# Designing a nanobody against a NIPSNAP family protein

The target is a NIPSNAP family protein from a Planococcus species.

Target sequence: MIYRRKTYRLNPVYLILFNKHFNRSLLPAQQKYGAHLIGSWMAAEAKDSVEVFAIWQYASMEEYQQIEQQVRNDREHMERVETGINLSAQERKLTTSF

Starting nanobody, numbered sequentially along the chain: QVQLQESGGGLVQAGGSLRLSCAASGGTFSRYTFGWFRQAPGKEREFVAASPGPDGLTYYADSVRGRFTISRDNAKNTVYLEMNSLKPEDTAVYYCAARRFGIVISEDEDDYDFWGQGTQVTVSS

Co-folded model of the target and the binder:
């Protein structure tokens, strides 16, 4: 058994957008290939930033590497989908304005 | 798919400065978080700095905070790493990397899908 911590840092104004992205995209993509989420947490804020971290459980380093490769392959395909259609009109306008 | 090409590495004396460039092509520059990683001989690759697309948030490894500055030029689709007060411990191959969803910074190299070939920085005593 091994555990991996994934830490994300972002401006708090995007926390709602991040949570939607995590629950609708990141989490399902990992779970599709058998990754096990132990939980996710938000750490105390620093100036203009917040940490969100997730802890994942894998049977072995080999299992981790196999799952990550499969998820990465899907992310290459998902880039086409997400640039076009996976955000609300408000979220798309915000993303496009940047 | 974005493609990345680093430049600007070289030999510099301790206390000196160097600016690395990372030219990005083949994607929508503003939709990526860009990061810099480095790998010294015999060590694991480590996070140096990252900048998301939209909001100017930057994050630095503790070892470089205050000495290095990451920035981006959207008109040139280029990311920079300005390195000041360089130390021999900064000697490494420096890699530019990009990940999708440009509102999030990550220190985990496994979250970055696109990588440059690297540029050598050597800091002499």
């Amino acid at each position: 058994m091994i555990y991996r911590r994934k830490t994300y840092r972002l401006n708090p104004v995007y926390l709602i957008l991040f949570n939607k992205h995590f629950n609708r995209s990141l989490l399902p993509a990992q779970q599709k290939y058998g990754a096990h989420l132990i939980g996710s947490w938000m750490a105390a804020e620093a100036k203009d930033s917040v940490e969100v971290f997730a802890i994942w459980q894998y049977a072995s380093m080999e299992e981790y590497q196999q799952i990550e490769q499969q998820v990465r392959n899907d992310r290459e395909h998902m880039e086409r989908v997400e640039t076009g259609i996976n955000l609300s009109a408000q979220e798309r306008k915000l993303t496009t304005s940047f | 798919q974005v493609q990345l090409q680093e430049s600007g590495g070289g030999l510099v004396q301790a206390g000196g400065s160097l600016r690395l460039s990372c030219a990005a092509s083949g994607g929508t520059f503003s939709r990526y978080t860009f990061g810099w990683f480095r790998q010294a001989p015999g060590k694991e690759r480590e996070f140096v700095a990252a900048s998301p697309g939209p909001d100017g948030l930057t994050y630095y490894a503790d070892s470089v905070r205050g000495r290095f500055t990451i920035s981006r030029d959207n008109a040139k689709n280029t990311v920079y790493l300005e390195m000041n007060s360089l130390k021999p411990e900064d000697t490494a191959v420096y890699y530019c990397a990009a990940r999708r969803f440009g509102i999030v910074i990550s220190e985990d190299e496994d979250d970055y899908d696109f990588w440059g070939q690297g540029t050598q920085v050597t800091v002499s005593s």

All structures and binding outcomes here come from computational prediction and have not been measured.

## 1. F101T/I103Q

What happens when F101T/I103Q makes two CDR3 residues polar?

Prediction: Binding is weaker than in the starting design, our current lead. The binder's Phe101 rests on target His21, and its Ile103 on target Tyr14 and Leu17. The variant has no reliable pose, but polar side chains probably suit this largely hydrophobic patch poorly.

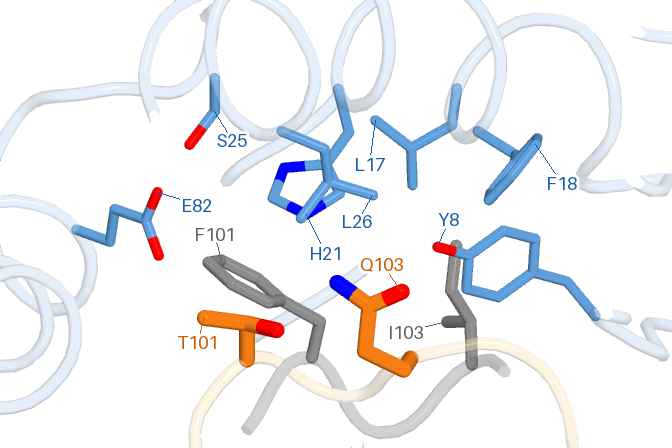
F101T/I103Q near target Leu17, Phe18 and His21, with old side chains gray, new ones orange and target residues blue. Here and below, any dashes link polar atoms that lie close in one sampled model; the description keeps to bonds found in a majority of the models.

## 2. Y59W

Does a larger ring in CDR2, Y59W, make a difference?

Prediction: Binding is essentially unchanged, so the lead stays. Tryptophan keeps the tyrosine's packing against target Arg9 but loses its hydrogen bond. Elsewhere, binder Arg31 gains a salt bridge to target Glu82, and binder Pro54 settles against target Tyr14. These shifts may offset one another.

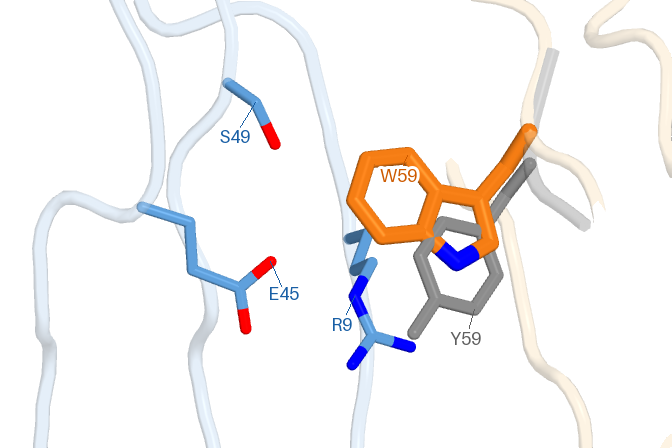
Y59W with target Arg9, Glu45 and Ser49.

## 3. D111T

What follows when D111T removes a negative charge from CDR3?

Prediction: The variant binds more weakly. In the lead, Asp111 forms a salt bridge with Lys6 on a target strand. Neutral threonine cannot replace that pairing, a plausible cause, though the new pose is too uncertain to confirm it.

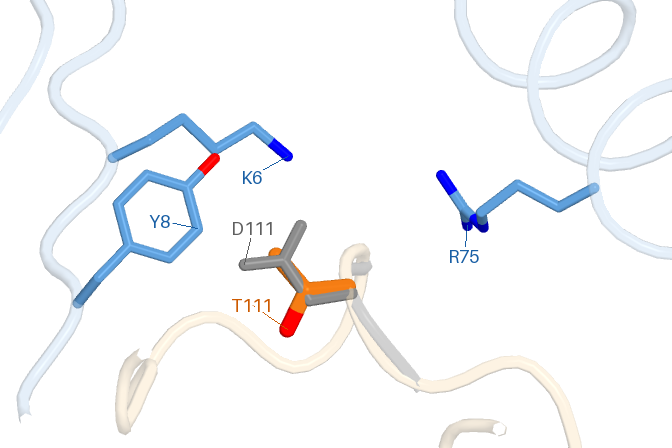
D111T with target Lys6, Tyr8 and Arg75.

## 4. R100T

And if R100T removes a positive charge from the same loop?

Prediction: Weaker binding results. The binder's Arg100 lies against Glu79 on a target helix and forms a salt bridge with it. No dependable pose emerges for threonine, which presumably lacks both the reach and the charge.

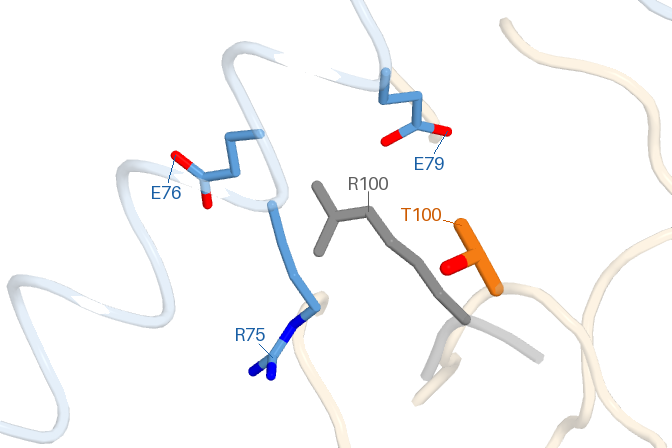
R100T with target Arg75, Glu76 and Glu79.

## 5. D108E/D110R/D111E

How does CDR3 respond to D108E/D110R/D111E, which lengthens two acids and reverses one charge?

Prediction: Binding weakens. The lead's three aspartates form salt bridges with target Arg4 and Lys6, and Asp110 also hydrogen-bonds to target Tyr64 and Arg72. Arginine could pair with nearby target Glu68, but could equally be repelled by the basic residues. With three changes and an unresolved pose, we cannot assign blame.

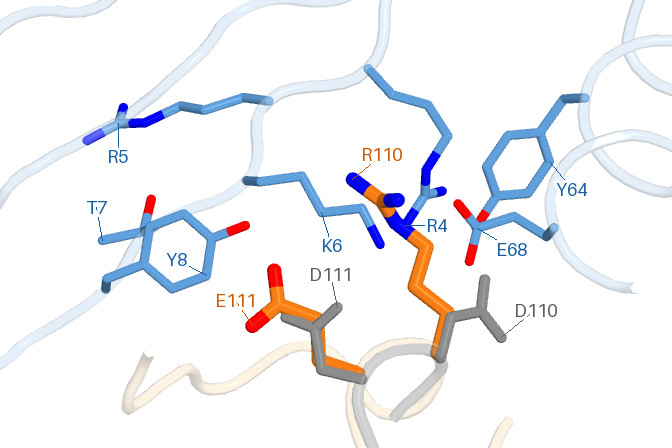
D110R and D111E near target Arg4, Lys6, Tyr64 and Glu68.

## 6. R31W/F114D

What does R31W/F114D do at the interface's margins, in CDR1 and CDR3?

Prediction: Binding stays about level, and neither change is kept. Binder Arg31 only grazes target Thr83, whereas tryptophan packs against both Thr83 and Leu87. Binder Phe114 brushes target Glu79, while aspartate makes no lasting contact. Added packing does not guarantee a predicted gain.

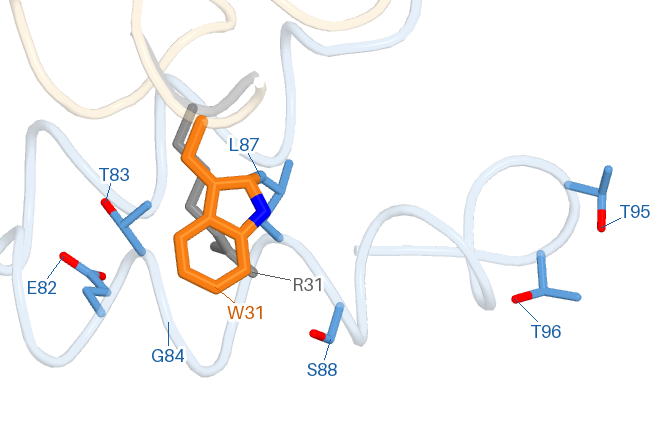
R31W near target Glu82, Thr83 and Leu87.

## 7. Y59N/I103F

Suppose Y59N/I103F takes a ring from CDR2 and adds one to CDR3?

Prediction: This pair binds more weakly than the lead. Asparagine offers less surface than binder Tyr59 for packing on target Arg9, while phenylalanine adds bulk where binder Ile103 meets target Tyr14 and Leu17. The pose is uncertain, and either change could be responsible.

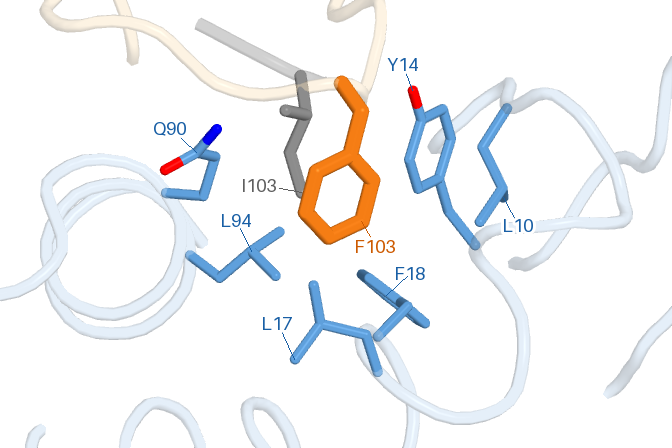
I103F with target Leu10, Tyr14, Leu17 and Phe18.

## 8. Y32D/Y59F/I105Y

What comes of changing all three loops with Y32D/Y59F/I105Y?

Prediction: Binding comes out weaker, with no trustworthy pose. Binder Tyr32 hydrogen-bonds to target Glu79, which aspartate might repel. Phenylalanine lacks binder Tyr59's hydroxyl, although Y59W tolerated losing the hydrogen bond to target Arg9. Binder Ile105 packs on Arg9 and pairs with its backbone, an arrangement a bulky tyrosine might disturb.

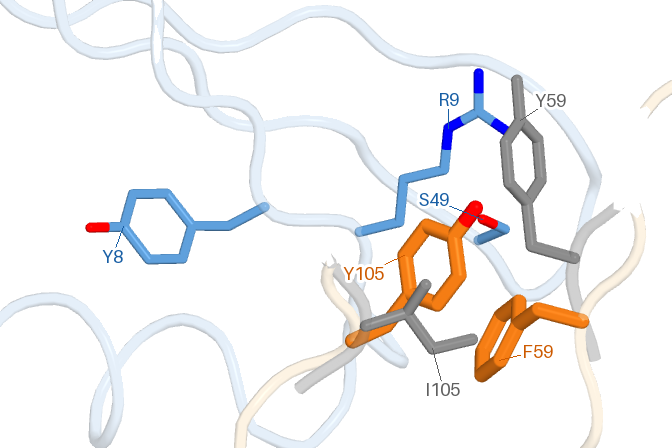
I105Y and Y59F with target Tyr8, Arg9 and Ser49.

## 9. R100K/F101M/D113R

How does R100K/F101M/D113R, two milder swaps and a charge reversal in CDR3, compare?

Prediction: The variant is the weaker binder. Lysine keeps the charge facing target Glu79, and methionine stays hydrophobic beside target His21. Binder Asp113, however, forms salt bridges with target Arg72 and Arg75, which would tend to repel an arginine. That is the likeliest cause, though it is not isolated and the pose is unreliable.

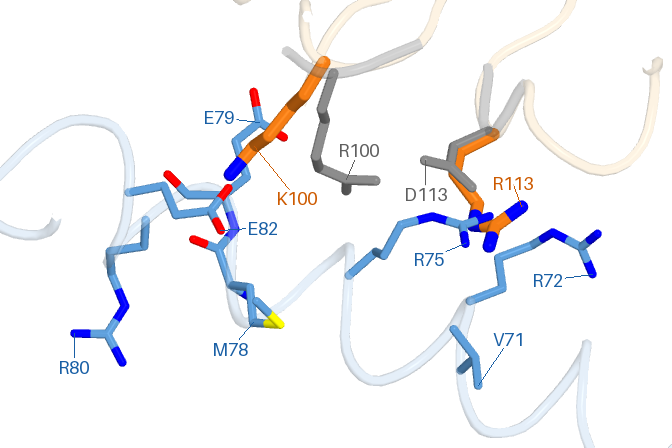
R100K and D113R near target Arg72, Arg75 and Glu79.

## 10. P54S/D108N

What about P54S/D108N, which places neutral polar residues in CDR2 and CDR3?

Prediction: Binding is weaker. The binder's Pro54 makes only glancing contact with target Tyr14, while its Asp108 bridges to target Arg4 and Lys6. The pose is undetermined, but the missing charge may matter, as may a looser CDR2 without proline.

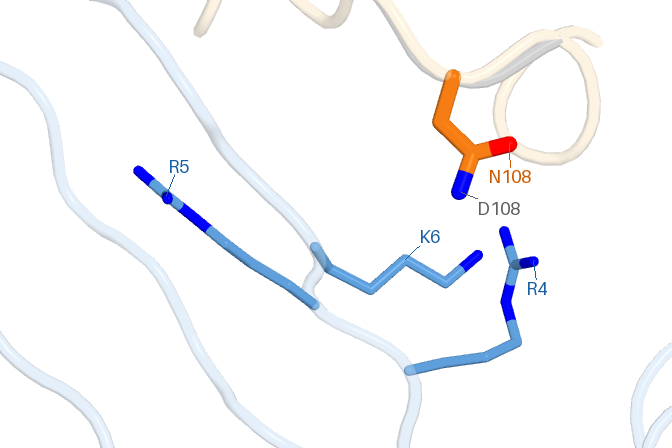
D108N with target Arg4, Arg5 and Lys6.

## 11. Y59W/F101L/I103F

What happens when Y59W/F101L/I103F reshapes three hydrophobic contacts?

Prediction: Binding is stronger, and this variant becomes the current lead. Binder Trp59 packs on target Arg9 and now Glu45, while binder Leu101 keeps the contact with target His21. Binder Phe103 retains target Tyr14 and Leu17 and also reaches Leu10 and Phe18.

Fuller coverage of this patch is a plausible explanation, since Y59W alone made little difference. Yet I103F also appears in variant 7, with its weaker predicted binding, so the credit belongs to the combination.

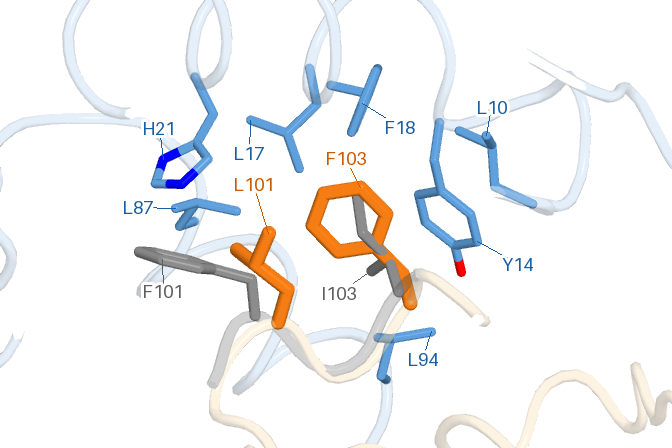
I103F and F101L near target Leu10, Tyr14, Leu17, Phe18 and His21.

## 12. Y112S

What is the effect of shrinking a CDR3 aromatic with Y112S?

Prediction: Binding is much weaker than in the new lead, and no convincing pose remains. Binder Tyr112 makes a backbone hydrogen bond with target Arg72, which serine could in principle keep. The contacts therefore do not explain the loss; perhaps the ring supports the loop's shape.

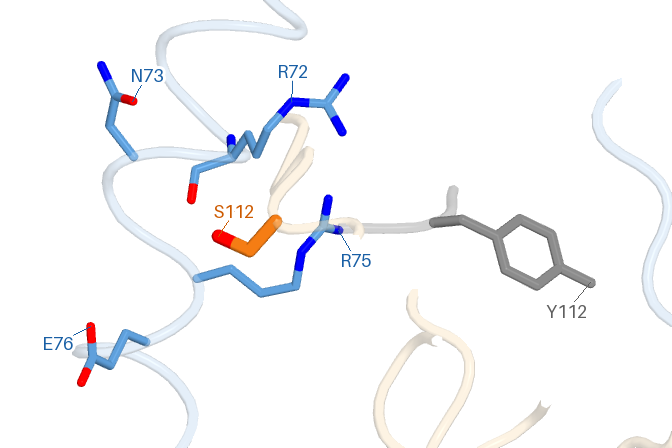
Y112S near target Arg72, Arg75 and Glu76.

## 13. R99D

Does R99D, a charge reversal at the base of CDR3, register?

Prediction: Stronger binding makes this the current lead. Neither arginine nor aspartate holds a steady contact with the target, so direct contacts offer no explanation. The change may alter the loop's shape or better complement the target's basic residues at a distance.

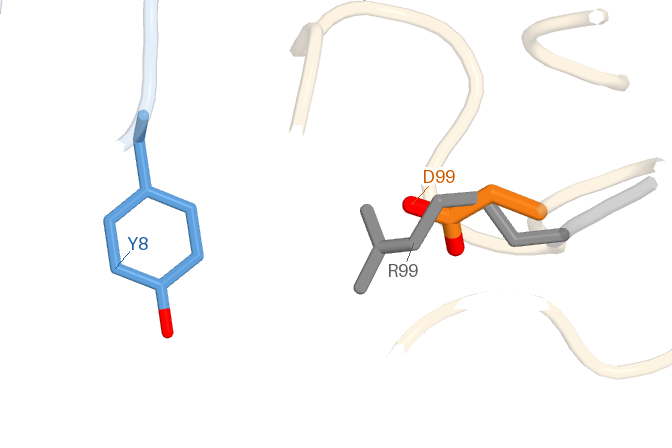
R99D with target Tyr8.

## 14. Y112N/D113L

How does the binder fare with Y112N/D113L at neighboring CDR3 positions?

Prediction: Binding becomes far weaker. Leucine cannot form binder Asp113's salt bridges to target Arg72 and Arg75. Binder Tyr112 only skims Arg72 in this lead, but losing its ring was already costly in variant 12. Both changes may contribute, and the pose is too doubtful to say more.

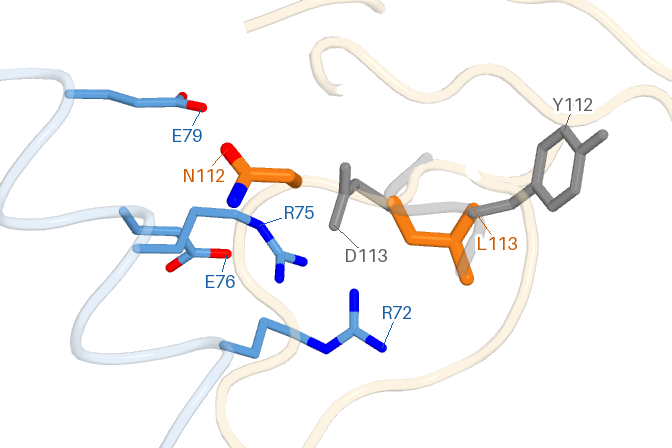
D113L and Y112N near target Arg72, Arg75 and Glu79.

## 15. P54V/D110N

What does P54V/D110N bring, with valine in CDR2 and an amide replacing a CDR3 acid?

Prediction: The variant binds more strongly and takes over as the current lead. Binder Val54 packs on target Tyr14, as proline did. Binder Asn110 gives up the salt bridge to target Arg4, keeps the hydrogen bond to Tyr64 and packs on Glu68. Its backbone hydrogen bond moves from target Arg72 to Arg75.

Nearby, binder Glu107 gains packing and backbone pairing with target Thr7. Binder Asp108 loses its bridge to target Arg4 and approaches the like-charged Glu68, while binder Asp111 loses its bridge to target Lys6. A better-seated loop may outweigh these losses, though neither change is tested alone.

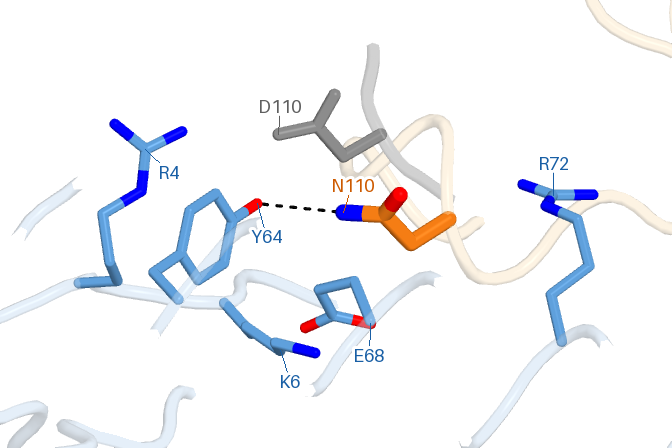
D110N near target Arg4, Tyr64, Glu68 and Arg72.

## 16. F34M

Does exchanging a CDR1 ring for a flexible side chain, F34M, matter?

Prediction: Binding is about the same, so the lead is retained. Neither residue makes a persistent contact with the target, consistent with the small effect.

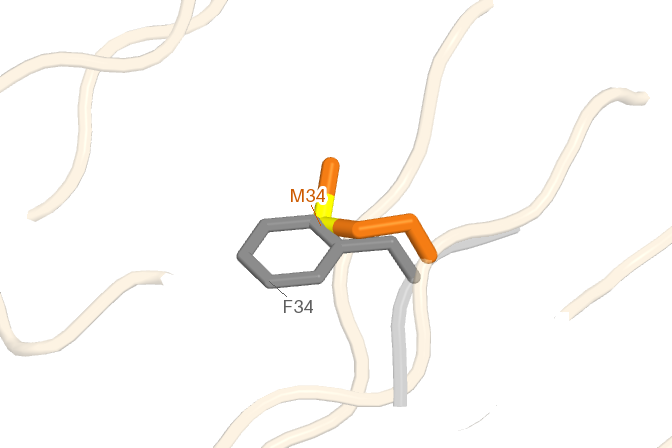
F34M, with no target residue close enough to draw.

## The final design and what the target favors

The best design is variant 15, carrying P54V/Y59W/R99D/F101L/I103F/D110N. Its predicted binding is far stronger than the starting nanobody's, and its interface is modelled with confidence.

Final sequence: QVQLQESGGGLVQAGGSLRLSCAASGGTFSRYTFGWFRQAPGKEREFVAASPGVDGLTWYADSVRGRFTISRDNAKNTVYLEMNSLKPEDTAVYYCAADRLGFVISEDENDYDFWGQGTQVTVSS

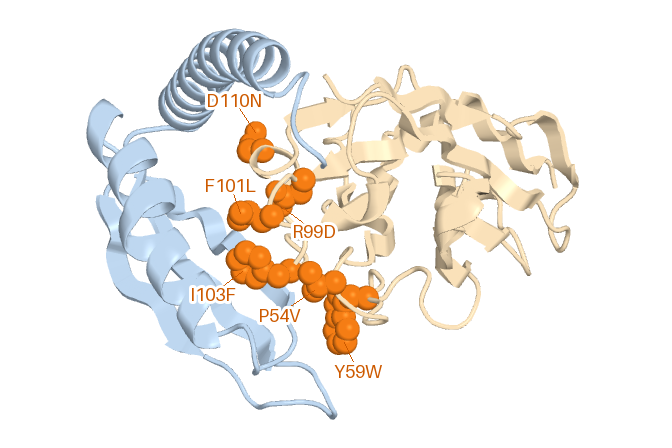
The final complex, with the target pale blue, the binder pale orange and side chains that differ from the start as orange spheres.

The predictions favor hydrophobic coverage of target Tyr8, Leu10, Tyr14, Leu17, Phe18 and His21, supplied by binder Val54, Leu57, Leu101, Phe103 and Val104. Along the target strand, binder Ile105 and Glu107 pair with the backbones of Arg9 and Thr7, while a large aromatic at binder position 59 rests on Arg9.

Around this core, the predictions favor matched charges: binder Arg100 with target Glu79, and binder Glu44, Glu107, Asp108 and Asp113 with target Arg4, Arg9, Lys6 and Arg75, respectively. Neutral Asn110 fits beside target Tyr64 and Glu68, at least alongside Val54. Binder Asp99 and Tyr112 are favored despite little or no direct contact.

The predictions argue against small polar replacements for binder Arg100 or Tyr112, and against threonine at 111, tested only in the starting design. On less certain evidence from combined changes, they also disfavor polar residues at binder positions 101 and 103 and the loss of the acids at 108 and 113.